# Designing an antibody Fv against Q9YH85

The target was UniProt Q9YH85: ASCIVSGYGHYLTFDGFSFDFQSSCALVLCTTIHGACERSDTFPTFTVTVTAKNEDRDTSLACVVKQVEVEVFNYYIVIHRAYKYTVMINNERLYLPLKLGQGKVNIFAFGFHIVVETDFGLKVVYDWKTFLSVTIPRSFQNLTYGLCGRYNGNPDDDLVAAGGTPRFGVTDFVQSWAKRDTFCR

The starting Fv, with each chain numbered sequentially, was: VH: QVQLVQSGAEVKKPGSSVKVSCKASGGTFSSYFMSWVRQAPGQGLEWIGGIIPIFDTANYNAKFQGRVTITVDKSTTTAYMELSSLRSEDTAVYFCARESGTDYTYGMDVWGQGTTVTVSS VL: DIQMTQSPSSLSASVGDRVTITCKASQSIYSYVAWYQQKPGKAPKFLIYAASSLQSGVPDRFSGSGSGTDFTLTISSLQPEDFATYFCQQSYDSPYTFGQGTKLEIK

Here is the predicted structure of the unmutated complex.
Amino acid sequence: ASCIVSGYGHYLTFDGFSFDFQSSCALVLCTTIHGACERSDTFPTFTVTVTAKNEDRDTSLACVVKQVEVEVFNYYIVIHRAYKYTVMINNERLYLPLKLGQGKVNIFAFGFHIVVETDFGLKVVYDWKTFLSVTIPRSFQNLTYGLCGRYNGNPDDDLVAAGGTPRFGVTDFVQSWAKRDTFCR
Amino acid sequence: QVQLVQSGAEVKKPGSSVKVSCKASGGTFSSYFMSWVRQAPGQGLEWIGGIIPIFDTANYNAKFQGRVTITVDKSTTTAYMELSSLRSEDTAVYFCARESGTDYTYGMDVWGQGTTVTVSS
Amino acid sequence: DIQMTQSPSSLSASVGDRVTITCKASQSIYSYVAWYQQKPGKAPKFLIYAASSLQSGVPDRFSGSGSGTDFTLTISSLQPEDFATYFCQQSYDSPYTFGQGTKLEIK
């Protein structure tokens, strides 16, 4: 299943629920880590985070994906639109293509997109502009949290806040998945 | 063995439109980057645009922006290129080509046979 | 747009010769270059990707080299089936652009 972020702050969850929200915060799209230090030896752990911003040079409503972060295995991968065709891996900037851990993570260019793939089926695709897609295999059903929802076939529970409570709007939901680096909107 | 089979030759009048099809077989069509490239008689290759079917987003050479539309039909694994407001200089062989989404190559490794489009009065 | 300039535009050679075709990009494109072979009336055939990697099924007499702005396709011992037109293509940024082609003819 795929979760999509597109222009003007549009989000589509794994279960097909869509919503709009514009934020400059770093937001957790999809994570297998929820609560204090939960870990599973059965499945790989990962987190995908998106940061958006408005472009002053565009029409007044333009919203771009500025940065994508992928944490997987022992790699912290940062993709920033200002540094096309490169990525930061554990604080070192490297040029594409990259094969990490003998193929555990592959990072490459394709069709004017950057692609991050893992050996367990996580796939992150970003066009350096407004389009971001996160794809995960069926084995992660009920194992994921974040703005992309639970991946359980039920779009009605996709807006569950990080604290696990129902919320009464997209704003509370999105803000609950903001990373704790403060002073964003 | 991925194969791309294109529609047949077209003869068109100036000012009209042409729609060329490209049917893919083999492989995983939804993950291809499907490009259209043309070649005027005795000339080189010119990229028109491309599309990734699963994302349904097209990228166009600015030279053709406003005159070209690239679409896909995922159920028939077919890509389409429609060029409007045809002129005599649009006379060319039009190729579809794919870049694989499962390999780490950076090029068009499978090509269709080409479709000759002739624009004459 | 990134311009790709090939030289020479045409070349006459004999079977067995070593042939070199060059391609220059108008800006650094790192190693995002592909090479294609095209015979008359046929679609291009993919030869080299990432400047120097040989596509599966392509004979090892073909090789590519270069990075940055200057790239080279070499045929180490020309065979009768190698007489064709050759194109470089940058895959670094939109739009994809091709060199003007090098026609390799039998002497």

All structures and binding effects here were computed predictions, not measurements.

## Step 1

If heavy-chain isoleucine 52 to tyrosine was applied in CDR-H2, predicted binding stayed flat and poor. Neither version had a dependable modelled position on the target, so there were no contacts to compare. The starting design remained the reference, meaning the best design so far.

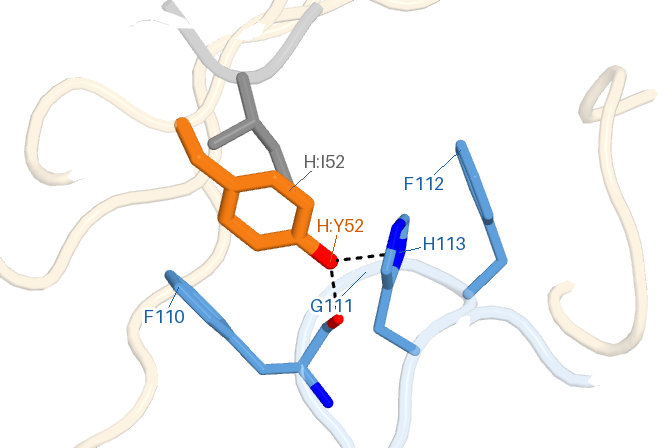
Heavy-chain isoleucine 52 (gray) to tyrosine (orange), with target Phe110, Gly111, Phe112 and His113 (blue). Throughout, dashed lines are the polar contacts of just the one model drawn; the description keeps to bonds found in a majority of the models.

## Step 2

Heavy-chain phenylalanine 55 to tryptophan and threonine 57 to tyrosine were best thought of as neutral for predicted binding. Extra aromatic surface in CDR-H2 left the docking just as uncertain, and neither replacement was kept.

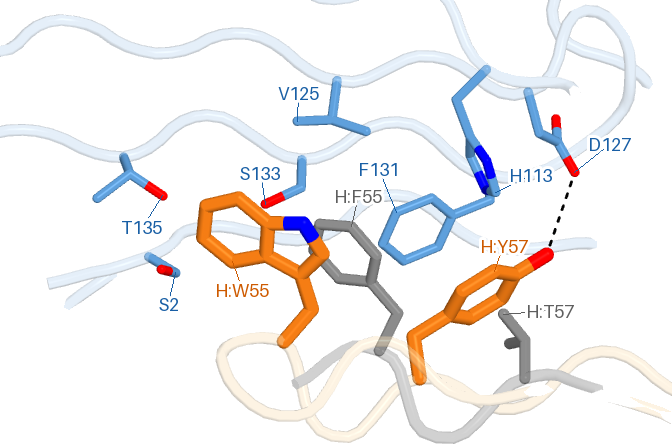
Heavy-chain phenylalanine 55 to tryptophan and threonine 57 to tyrosine, with target residues including His113, Val125 and Phe131.

## Step 3

The outcome of heavy-chain threonine 102 to lysine and aspartate 103 to serine was a predicted gain in binding. The pair made CDR-H3 more positive, but the complex was still too uncertain for contacts to explain the gain. Both entered the reference.

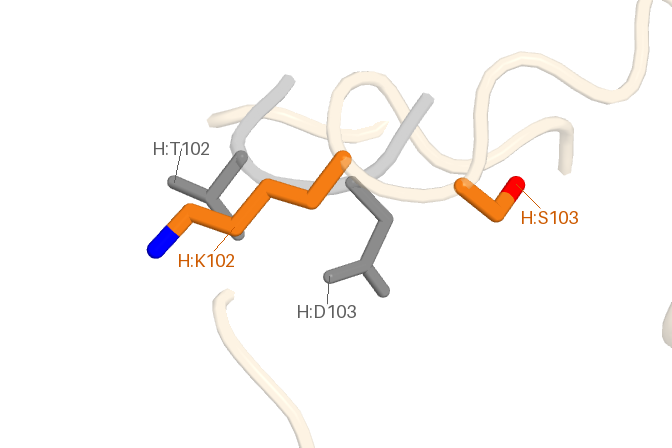
Heavy-chain threonine 102 to lysine and aspartate 103 to serine, with no target residue near enough to draw.

## Step 4

Due to heavy-chain isoleucine 54 to serine, aspartate 56 to glycine, threonine 57 to tyrosine and threonine 105 to serine, plus light-chain tyrosine 30 to aspartate, the modelled interaction was reinforced. All five were kept.

A credible binding arrangement now emerged. Heavy-chain Tyr57 in CDR-H2 rested against target Phe131, an aromatic pairing that can bury nonpolar surface, while light-chain Asp30 in CDR-L1 grazed target Lys84. The other three made no consistent contact, though they may have altered loop shape. No single replacement could be credited.

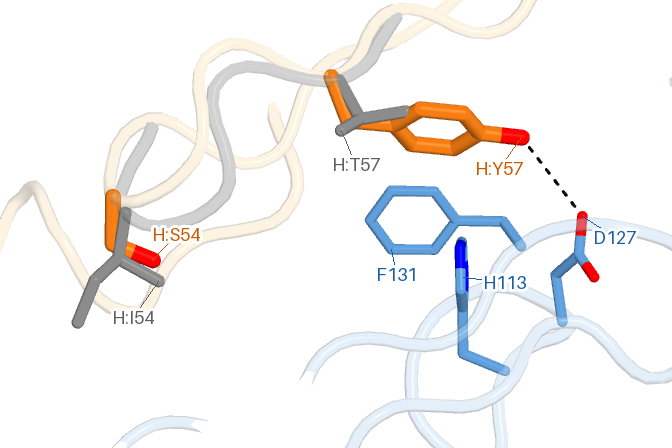
Heavy-chain threonine 57 to tyrosine and isoleucine 54 to serine, with target His113, Asp127 and Phe131, the old binder overlaid on the new pose.

## Step 5

When heavy-chain serine 105 to proline and light-chain serine 91 to leucine were made, predicted recognition of the target deteriorated sharply. Light-chain Ser91 in CDR-L3 had brushed target Tyr85 and Phe112, whereas heavy-chain Ser105 in CDR-H3 had no regular partner. Afterwards the Fv no longer docked convincingly. Crowding by leucine or stiffening by proline could have been responsible, and the pair was dropped.

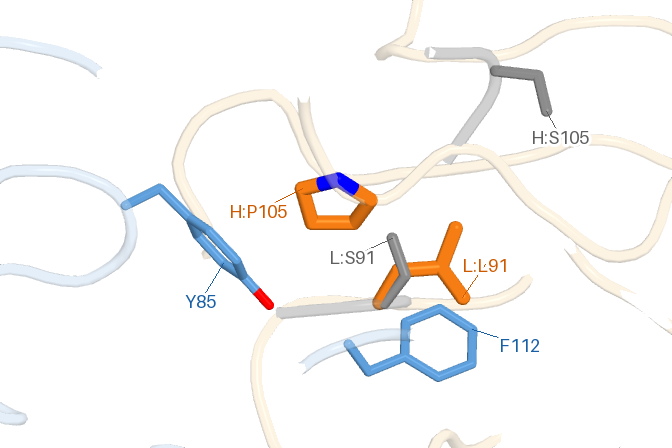
Light-chain serine 91 to leucine and heavy-chain serine 105 to proline, with target Tyr85 and Phe112, the old binder overlaid on the new pose.

## Step 6

Light-chain serine 91 to phenylalanine, placed alone in the reference, shifted predicted binding very unfavorably and was discarded. The defined docking vanished again. Two larger hydrophobic residues had now fared badly here, suggesting that the space beside target Tyr85 and Phe112 suited something small.

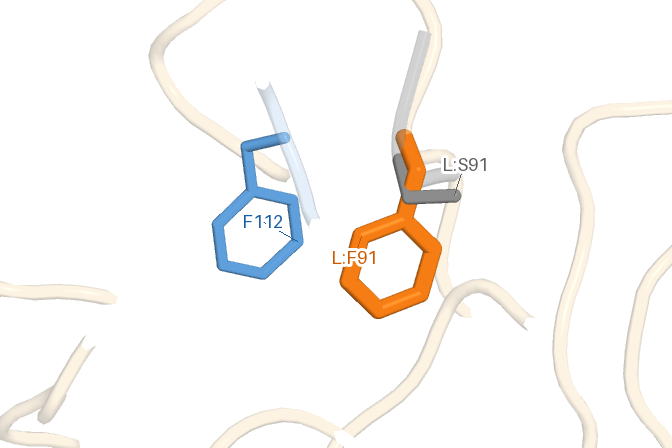
Light-chain serine 91 to phenylalanine, with target Phe112, the old binder overlaid on the new pose.

## Step 7

If heavy-chain lysine 102 to arginine and serine 105 to proline were applied with light-chain serine 94 to asparagine, predicted binding went up. This became the reference.

Heavy-chain Lys102 had only skimmed target Glu117. Arg102 formed a salt bridge with it, lay against target Phe108 and Phe110, and made a backbone-to-backbone hydrogen bond with target Ala109, as did heavy-chain Ser103. Arginine's flat, charged end plausibly suited a patch combining aromatic rings with an acid. Heavy-chain Pro105 gained packing against target Tyr85, making leucine the likelier culprit in step 5.

Light-chain Asn94 kept serine's contact with target Phe112 but lost its backbone hydrogen bond to target Lys129. The Fv also shifted, giving up contacts including heavy-chain Phe33 with target Phe110, so the gain belonged to the set as a whole.

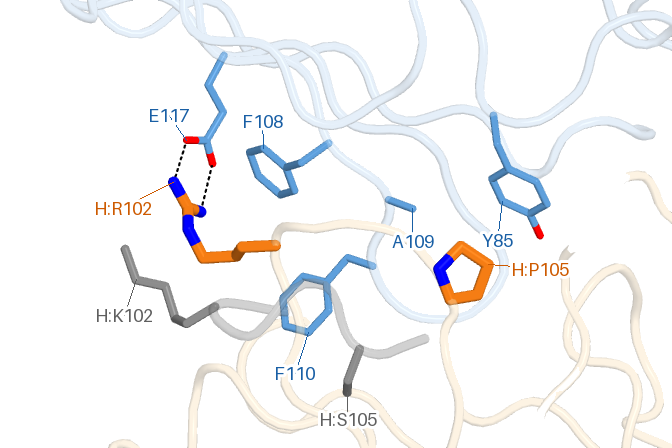
Heavy-chain lysine 102 to arginine and serine 105 to proline, with target Tyr85, Phe108, Ala109, Phe110 and Glu117, the old binder overlaid on the new pose.

## Step 8

Heavy-chain serine 30 to tyrosine and proline 105 to serine, with light-chain aspartate 30 to methionine, amounted to a roughly neutral change in predicted binding. The reference stood.

Light-chain Met30 traded aspartate's hydrogen bond to target Tyr95 for packing against that ring and target Tyr85. Neither new heavy-chain residue held a contact. As the Fv moved, heavy-chain Phe33 regained target Phe110, but heavy-chain Arg102 lost its hold on target Phe108 and Ala109. Gains and losses may have cancelled.

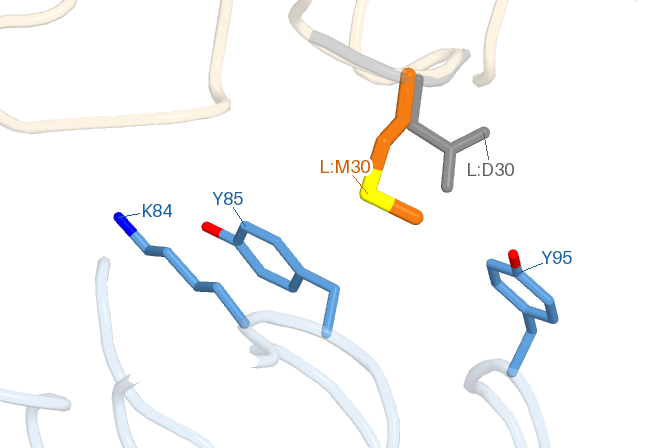
Light-chain aspartate 30 to methionine, with target Lys84, Tyr85 and Tyr95, the old binder overlaid on the new pose.

## Step 9

The outcome of heavy-chain proline 105 to serine with light-chain asparagine 94 to glutamate was a large predicted loss of binding, and neither was kept.

Proline's contact with target Tyr85 disappeared, as did both backbone bonds from heavy-chain Arg102 and Ser103 to target Ala109, although new packing appeared elsewhere. Light-chain Glu94 still lay against target Phe112. A carboxylate is a poor partner for a nonpolar ring and may have added to the cost, but it was not tested alone.

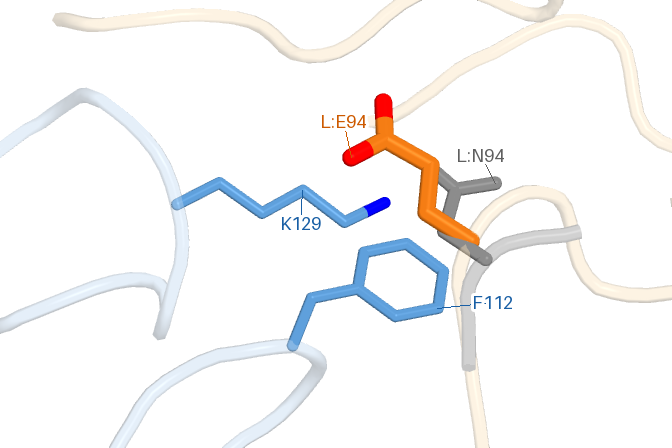
Light-chain asparagine 94 to glutamate, with target Phe112 and Lys129.

## Step 10

Due to heavy-chain proline 105 to serine and tyrosine 106 to tryptophan, plus light-chain asparagine 94 to serine, the modelled interaction was undermined. The reference was unchanged.

Heavy-chain Ser105 met target Gly111 instead of Tyr85, and Trp106, like the tyrosine before it, found no stable partner. Light-chain Ser94 recovered its backbone bond to target Lys129. Heavy-chain Arg102 lost its bond to target Ala109, as it had whenever Pro105 was removed, suggesting that proline's rigid ring held CDR-H3 in shape for that pairing.

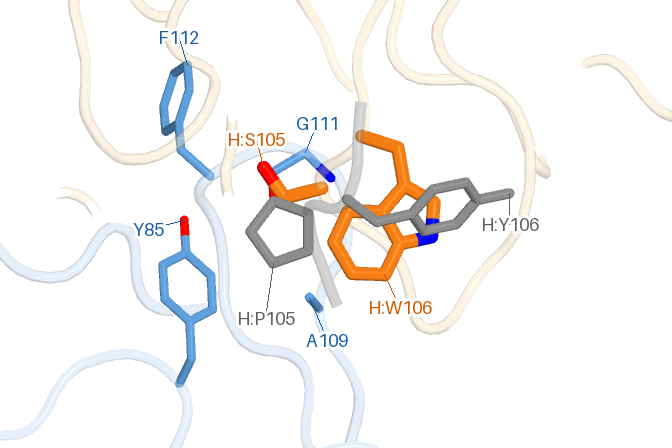
Heavy-chain proline 105 to serine and tyrosine 106 to tryptophan, with target Tyr85, Ala109, Gly111 and Phe112.

## Step 11

When heavy-chain glycine 27 to tyrosine, serine 54 to glutamate and serine 100 to proline were made, predicted recognition improved. All three joined the reference.

Heavy-chain Ser54 had scarcely reached target Phe110. Glu54 formed a salt bridge with target Lys123, despite sitting near the like-charged target Glu117. Heavy-chain Phe33 and Pro53 settled against target Phe110, while light-chain Asp93 lost a salt bridge to target Lys129. Tyr27 in CDR-H1 and Pro100 in CDR-H3 made no lasting contact but may have shaped their loops, so the new bridge could not take sole credit.

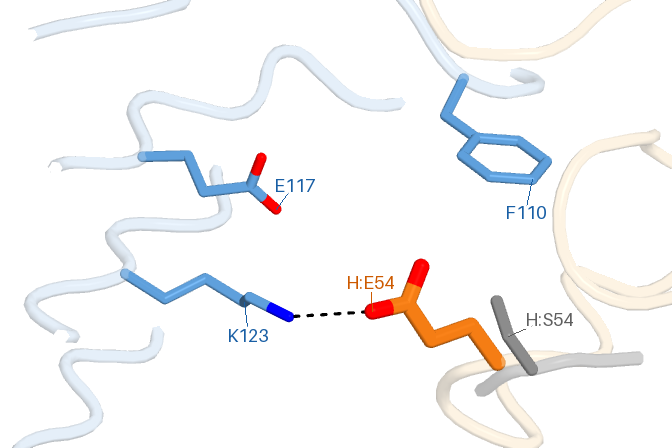
Heavy-chain serine 54 to glutamate, with target Phe110, Glu117 and Lys123.

## Step 12

Heavy-chain phenylalanine 55 to tryptophan, when placed in the reference, shifted predicted binding slightly unfavorably and was not kept. Phenylalanine had covered the target strand residues Val115, Lys123 and Val125. Tryptophan kept Val115 but exchanged the other two for target Phe110, and the heavy-chain Glu54 salt bridge was lost. The larger ring probably fitted this surface a little less well.

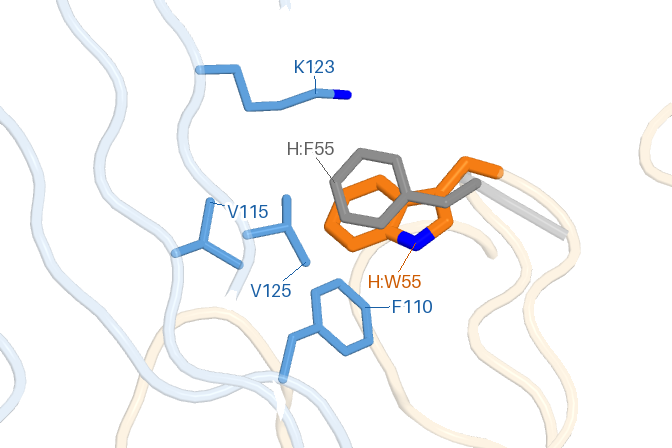
Heavy-chain phenylalanine 55 to tryptophan, with target Phe110, Val115, Lys123 and Val125.

## Step 13

If heavy-chain alanine 58 to threonine and serine 103 to threonine were applied, predicted binding stayed about flat, leaving the reference in place. Position 58 in CDR-H2 had no steady partner either way, and Thr103 preserved the backbone bond to target Ala109. Some CDR-H2 packing and the heavy-chain Glu54 salt bridge disappeared without evident cost, suggesting that the bridge was dispensable.

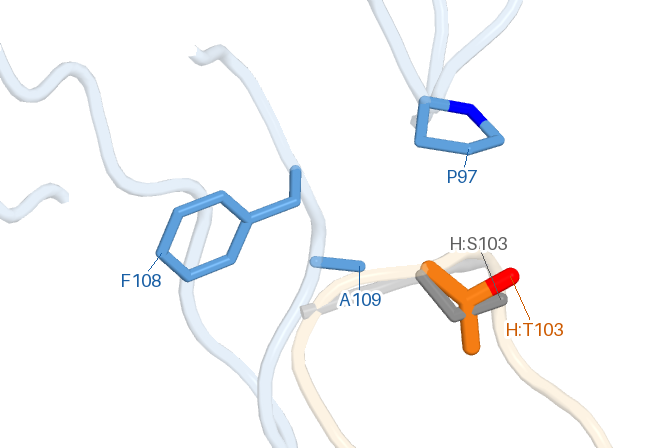
Heavy-chain serine 103 to threonine, with target Pro97, Phe108 and Ala109.

## Step 14

Heavy-chain phenylalanine 55 to leucine and serine 103 to valine were best thought of as about neutral for predicted binding, and were not retained. Leu55 gave up phenylalanine's contacts, while Val103 kept the backbone bond to target Ala109. Heavy-chain Tyr104 gained packing against target Leu96, and heavy-chain Glu54 no longer sat close to target Glu117, which may have compensated.

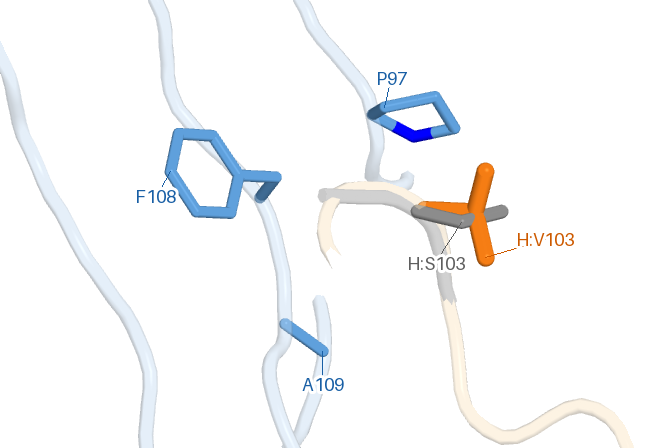
Heavy-chain serine 103 to valine, with target Pro97, Phe108 and Ala109.

## Step 15

The outcome of heavy-chain serine 103 to valine alone was no real change in predicted binding, so the reference kept serine. The bond to target Ala109 survived, and only the packing of heavy-chain Pro53 against target Phe110 was lost. A backbone bond needs no side-chain hydroxyl, which probably explained why serine, threonine and valine behaved alike.

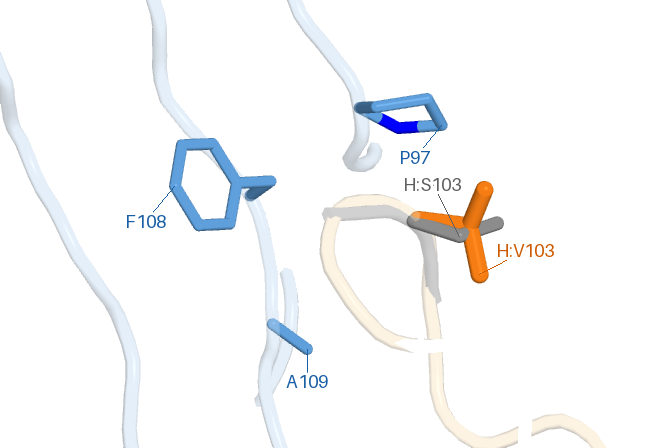
Heavy-chain serine 103 to valine, shown beside target Pro97, Phe108 and Ala109.

## The best design and what the predictions favored

The best design came from step 11: VH: QVQLVQSGAEVKKPGSSVKVSCKASGYTFSSYFMSWVRQAPGQGLEWIGGIIPEFGYANYNAKFQGRVTITVDKSTTTAYMELSSLRSEDTAVYFCAREPGRSYPYGMDVWGQGTTVTVSS VL: DIQMTQSPSSLSASVGDRVTITCKASQSIDSYVAWYQQKPGKAPKFLIYAASSLQSGVPDRFSGSGSGTDFTLTISSLQPEDFATYFCQQSYDNPYTFGQGTKLEIK

Its predicted binding was far better than that of the starting Fv, although the interface was modelled with only moderate confidence. It carried heavy-chain Tyr27, Glu54, Gly56, Tyr57, Pro100, Arg102, Ser103 and Pro105, plus light-chain Asp30 and Asn94.

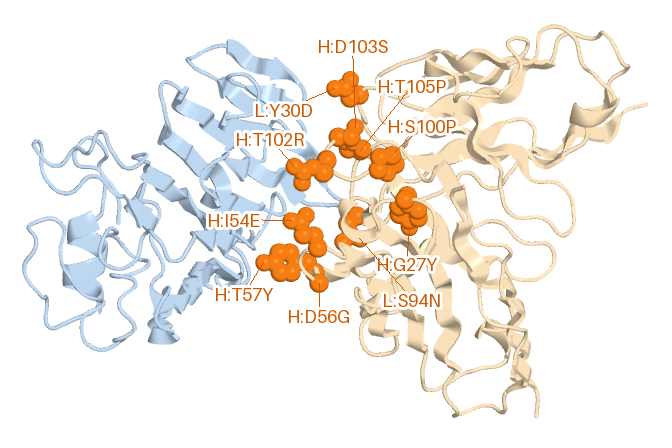
The final complex, with the target pale blue, the binder pale orange and side chains differing from the start as orange spheres.

The predictions favored covering the target's exposed aromatic rings, largely with aromatic and nonpolar side chains. Heavy-chain Phe33, Ile52 and Pro53 gathered around target Phe110, while heavy-chain Phe33 and Trp47 and light-chain Asn94 and Tyr96 surrounded target Phe112. Heavy-chain Phe55 and Tyr57 extended the cover across target Val115, Val125 and Phe131. Light-chain Tyr32 and Tyr92 met target Tyr85, beside a salt bridge from light-chain Asp93 to target Lys84.

In CDR-H3, the favored combination was arginine at 102 for target Phe108, Phe110 and Glu117, a small uncharged residue at 103 with its backbone paired to target Ala109, and proline at 105 against target Tyr85. The predictions argued against bulky hydrophobic residues at light-chain 91, mildly against tryptophan at heavy-chain 55, and tentatively against glutamate at light-chain 94 or giving up heavy-chain Pro105.